Mutating an antibody Fv against the malonate decarboxylase delta subunit

Target, malonate decarboxylase subunit delta from Acidocella: MEQFQIRIEPARPAPGGRRLASLGVNASGNLELLVERSLPPGEAVFDIATAATGFRDLWEAVISDLCARLPVGGLHFSINDGGARPDVVGLRLMQGAALMEQPA

Starting antibody Fv: VH: QVQLQESGPGLVKPSETLSLTCTVSGGSVSGHFHSWIRQPPGKGLEWIGYIHSKLIPTYNPSLKSRVTISVDTAKNQFSLNLNSVTAADTAVYYCARALLIEIPGDDRINELAVWGQGTPVTVSS VL: DIVMTQSPLSLPVTPGEPASMSCRSSQSLVDEDGNNFLDWYLQKPGQSPQLLIYLASERFSGVSDRFSGSGSGTNFTLKISRVEAEDVGVYYCMQNYLLPRTFGPGTKVDIK

The site is a stretch of target strands, including Q3, L34, E36, D47 and N80, together with loops around G16 to R19 and S38 to L39. In the starting design, CDR-H2 lies against the strands, CDR-H3 and CDR-L1 meet the loop carrying target R19, and CDR-L3 touches both loops. Residues are numbered sequentially along each chain, without an antibody numbering scheme.

None of these antibodies has been made or assayed, and every structure and binding effect is a prediction. Each candidate is compared with the template, meaning the best design so far, which at first is the starting Fv.

1. Heavy-chain I56F, in CDR-H2, is expected to give a weaker binder. The isoleucine rests against target Q3, F4 and D47, whereas the phenylalanine candidate cannot be placed on the target with confidence. The larger, rigid ring may be hard to accommodate in this setting, but there are no reliable new contacts to check that against. The template is unchanged.

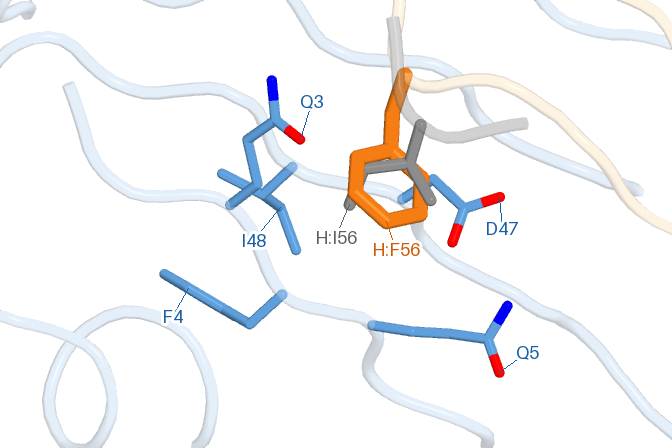
Heavy-chain I56F near target Q3, F4 and D47, with the old side chain in gray, the new one in orange and target residues in blue. Throughout, dashed lines are the polar contacts of just the one model drawn; the text counts only contacts that most of the models share.

2. Light-chain E32D, in CDR-L1, is predicted to be tolerated, with about the same result as the template. Glutamate touches target G16 and hydrogen-bonds to its backbone. Aspartate keeps the charge but is one carbon shorter, and it makes no lasting contact. The bond to G16 therefore seems to contribute little. With nothing gained, the glutamate stays.

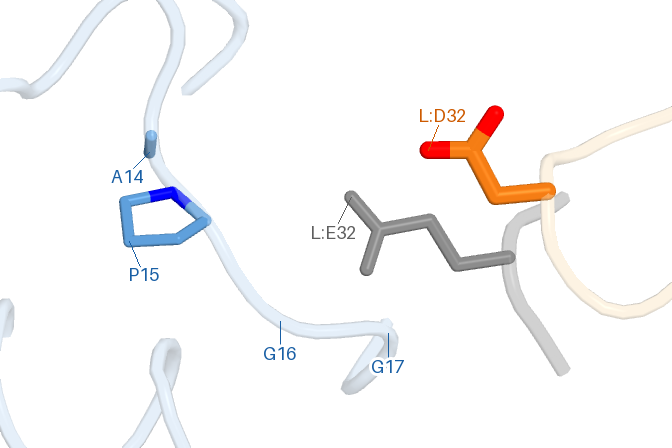
Light-chain E32D beside the target loop from A14 to G17.

3. Heavy-chain N110I, in CDR-H3, comes out behind in the prediction. The asparagine only grazes target E36, and the isoleucine candidate has no dependable binding geometry. So faint a contact does not explain the loss, though a branched, nonpolar side chain might disturb the shape of the loop. The mutation is dropped.

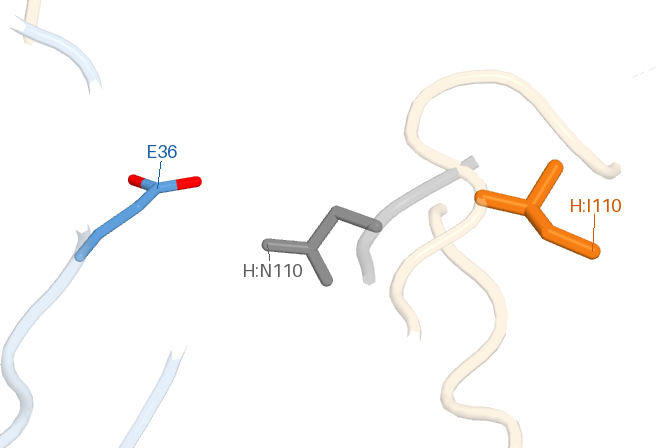
Heavy-chain N110I near target E36, with the candidate laid onto the template's pose.

4. The prediction finds light-chain L98H, in CDR-L3, damaging. The leucine lies against target L39, an ordinary hydrophobic pairing, and with histidine the position of the antibody becomes uncertain. A flat, polar ring is probably a poorer partner for L39. The template keeps its leucine.

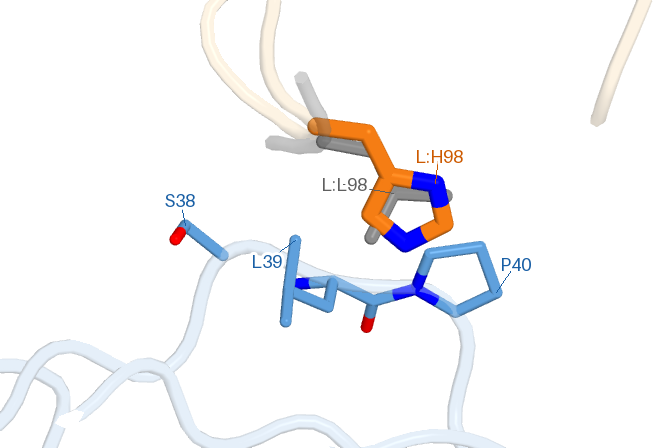
Light-chain L98H beside target S38, L39 and P40.

5. With heavy-chain S53K, in CDR-H2, the antibody is expected to be a stronger binder. Serine has no persistent contact, while the long lysine reaches target E32, lies against it and forms a salt bridge. The surroundings adjust too: heavy-chain L55 gains contact with target L34 and I79, heavy-chain I56 leaves target F4, and heavy-chain K64 is no longer close to the like charge of target R7. The new charge pair is a plausible source of the gain, although these shifts may share in it. This candidate becomes the template.

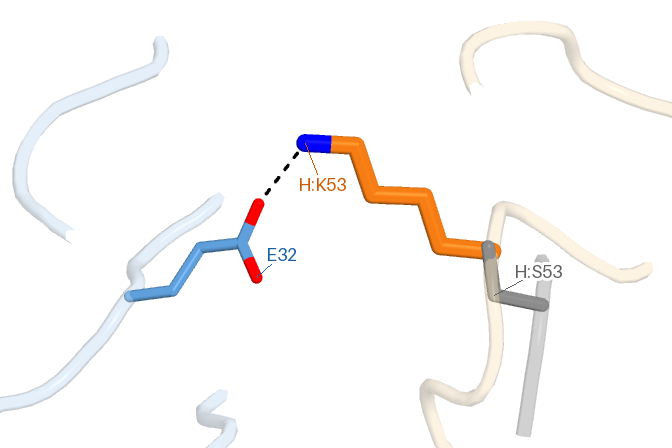
Heavy-chain S53K and target E32.

6. Heavy-chain I56F, now on the template carrying S53K, comes out behind in the prediction. Isoleucine contacts target Q3, D47 and I48, whereas phenylalanine settles against target L34, S78, I79 and N80. Meanwhile heavy-chain L55 loses its contacts with L34, S78 and I79. The ring appears to take over its neighbour's surface while abandoning its own, so the new contacts come at a price. Isoleucine is retained.

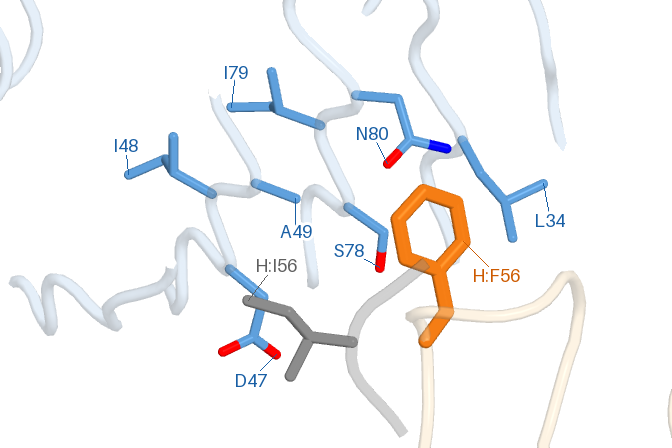
Heavy-chain I56F among target L34, D47, I48, S78, I79 and N80.

7. Heavy-chain D107V, in CDR-H3, is predicted to be damaging. Aspartate sits against target R18 and hydrogen-bonds to the backbone of target R19, while valine merely brushes target G17. Valine has neither a side-chain hydrogen-bond acceptor nor a negative charge to offer this arginine-bearing loop, which likely accounts for the loss. The template stands.

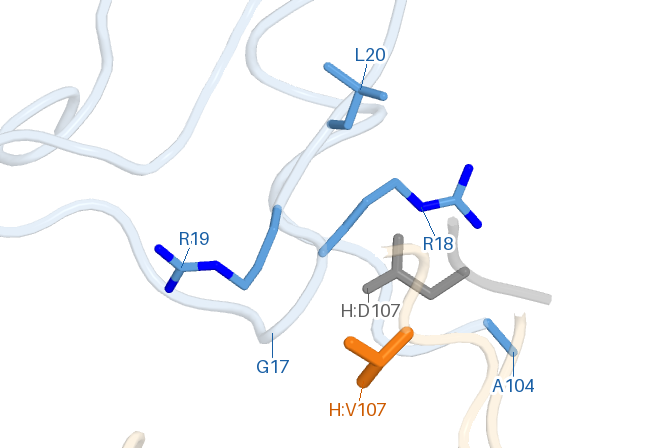
Heavy-chain D107V beside target G17, R18 and R19.

8. A weaker binder is expected from heavy-chain H52L, in CDR-H2. Both histidine and leucine touch target L34, and the only contact lost is between heavy-chain L55 and target I79. These contacts explain little, but they suggest that a more hydrophobic side chain is not enough here, even beside a target leucine. The mutation is not kept.

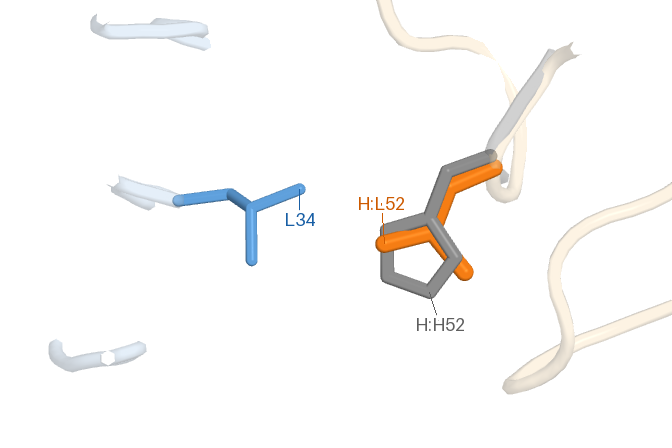
Heavy-chain H52L against target L34.

9. Heavy-chain N110D falls behind the template in the prediction. Here the asparagine has only a glancing contact with target L20, and aspartate has no consistent partner. Again the contacts do not account for the result. Since both a nonpolar and an acidic replacement do worse, the neutral amide may help to organize CDR-H3. Asparagine stays.

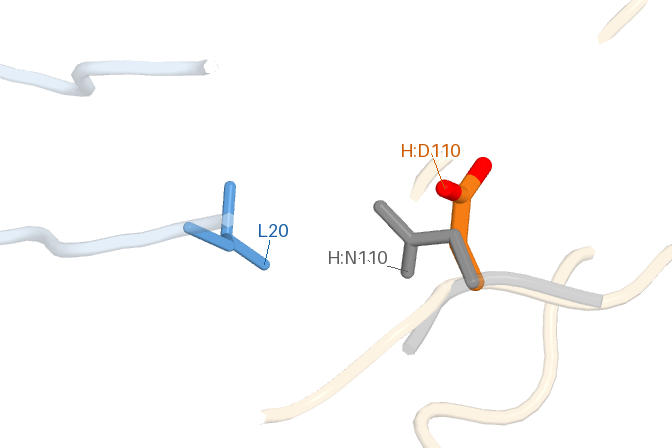
Heavy-chain N110D near target L20.

10. Light-chain L98P is expected to make a much weaker binder. Leucine contacts target S38 and L39, and the proline candidate yields no trustworthy placement. Like histidine, proline removes the leucine's fit against L39. It also constrains the backbone right beside light-chain L99, whose main chain hydrogen-bonds to that of target S38 in the starting design, and this may explain the greater damage. It is discarded.

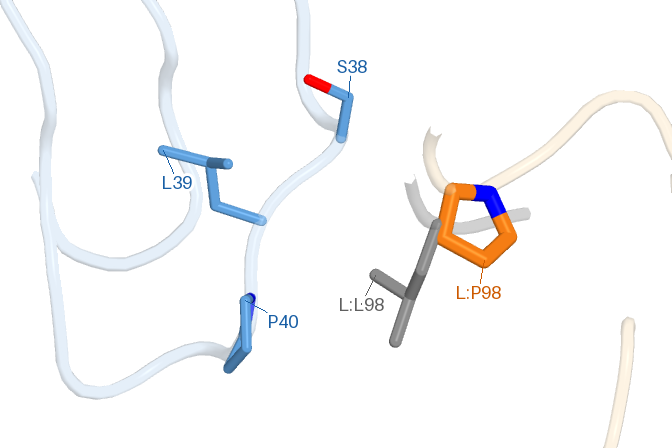
Light-chain L98P beside target S38, L39 and P40.

11. Heavy-chain H52N comes out far ahead in the prediction. Asparagine preserves the contact with target L34 and adds hydrogen bonds to target E36 and S78. Its compact amide seems to fit polar partners that histidine does not engage and that leucine cannot hydrogen-bond to. Around it, heavy-chain Y50 gains packing with target E36, heavy-chain K53 with target L34, and heavy-chain K54 with target E32. The gain comes even though K53 loses its salt bridge and heavy-chain L55 withdraws from target L34 and S78. This is the new template.

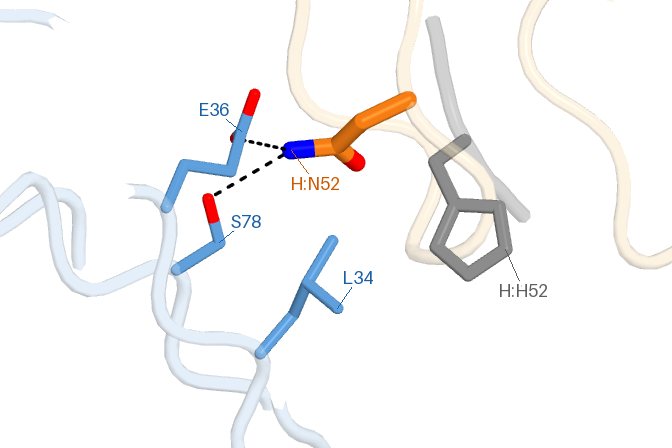
Heavy-chain H52N with target L34, E36 and S78.

12. Heavy-chain I56F, on the template carrying both S53K and H52N, is predicted to be advantageous. Isoleucine touches target D47 and S78. Phenylalanine keeps these and extends over target Q3, I48, A49, I79 and N80, so its broad ring spans neighbouring strands. This candidate differs from candidate 6 only by H52N, so the value of the ring depends on position 52. A likely reading is that the rearranged loop, with heavy-chain L55 already partly withdrawn, leaves room for it. The mutation joins the template.

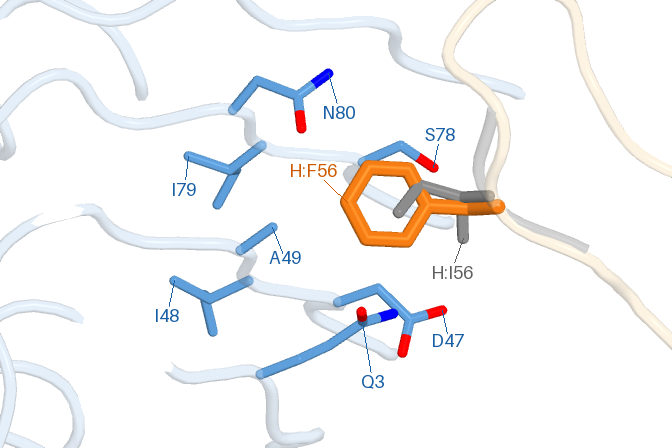
Heavy-chain I56F with target Q3, D47, I48, A49, S78, I79 and N80.

13. Heavy-chain F56E is predicted to be severely damaging. Phenylalanine covers the patch around target Q3, D47 to A49 and S78 to N80, while the glutamate candidate has no well-defined position on the target. Glutamate gives up the ring's surface and would bring a negative charge close to D47, and both effects probably hurt. Phenylalanine remains.

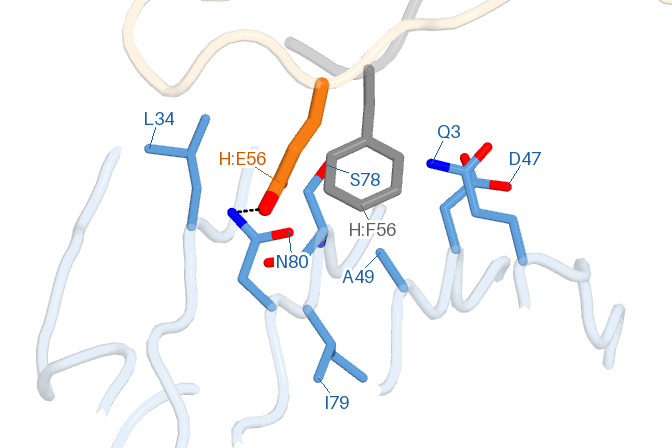
Heavy-chain F56E near target Q3, D47, A49, S78 and N80.

14. Heavy-chain D107L is expected to bind more weakly than the template. Aspartate now forms a salt bridge with target R18, which leucine exchanges for contacts with target R19 and A104. As with valine, a nonpolar side chain seems unable to make up for the carboxylate's polar interactions with this loop. The template is unchanged.

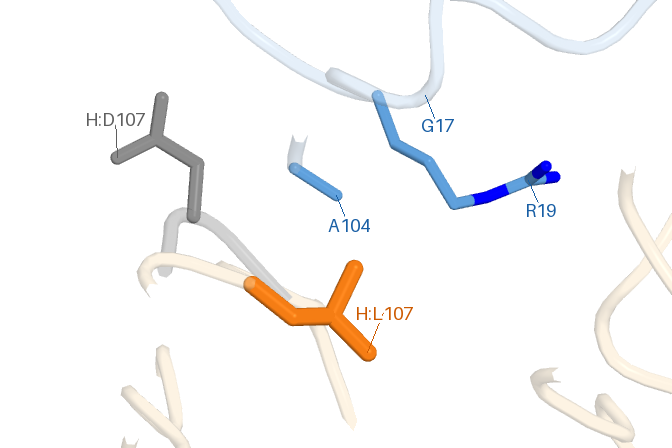
Heavy-chain D107L near target G17, R19 and A104, with the template laid onto the candidate's pose.

The best design is candidate 12, which carries heavy-chain H52N, S53K and I56F, all in CDR-H2. It is expected to be a much stronger binder than the starting Fv, and its interface is modelled with confidence.

Final antibody Fv: VH: QVQLQESGPGLVKPSETLSLTCTVSGGSVSGHFHSWIRQPPGKGLEWIGYINKKLFPTYNPSLKSRVTISVDTAKNQFSLNLNSVTAADTAVYYCARALLIEIPGDDRINELAVWGQGTPVTVSS VL: DIVMTQSPLSLPVTPGEPASMSCRSSQSLVDEDGNNFLDWYLQKPGQSPQLLIYLASERFSGVSDRFSGSGSGTNFTLKISRVEAEDVGVYYCMQNYLLPRTFGPGTKVDIK

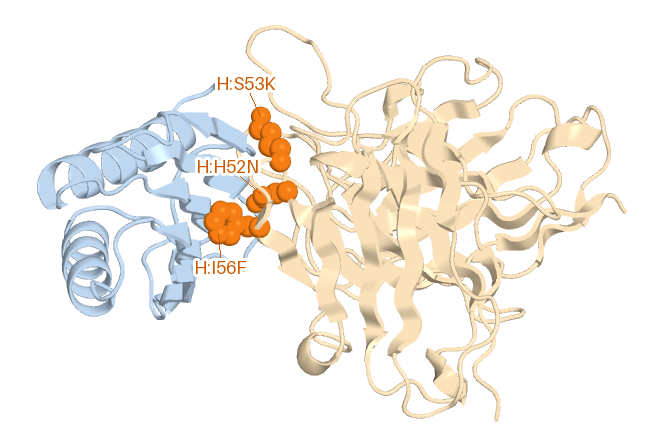
The final complex, with the target in pale blue, the antibody in pale orange and the side chains that differ from the start as orange spheres.

On the target's strands, the predictions favor a CDR-H2 that combines hydrogen bonding with broad packing. Heavy-chain position 52 does best with a small polar amide that reaches target E36 and S78. Lysine is preferred to serine at heavy-chain position 53, although in the final design it lies against target L34 and the salt bridge to target E32 comes from heavy-chain K54. Heavy-chain position 56 benefits from phenylalanine, but among these candidates only once N52 is present.

At the target's loops, the predictions favor keeping aspartate at heavy-chain 107 for target R18 and leucine at light-chain 98 for target L39. Asparagine is also preferred at heavy-chain 110 despite its minimal contact, while light-chain 32 accepts either acidic residue. Other contacts persist but are not probed by mutation: heavy-chain F33 with target L34, heavy-chain Y50 with target E36, and the CDR-L3 backbone with target R19 and S38.

The changes to avoid, according to the predictions, are leucine at heavy-chain 52, glutamate at heavy-chain 56, valine or leucine at heavy-chain 107, isoleucine or aspartate at heavy-chain 110, and histidine or especially proline at light-chain 98.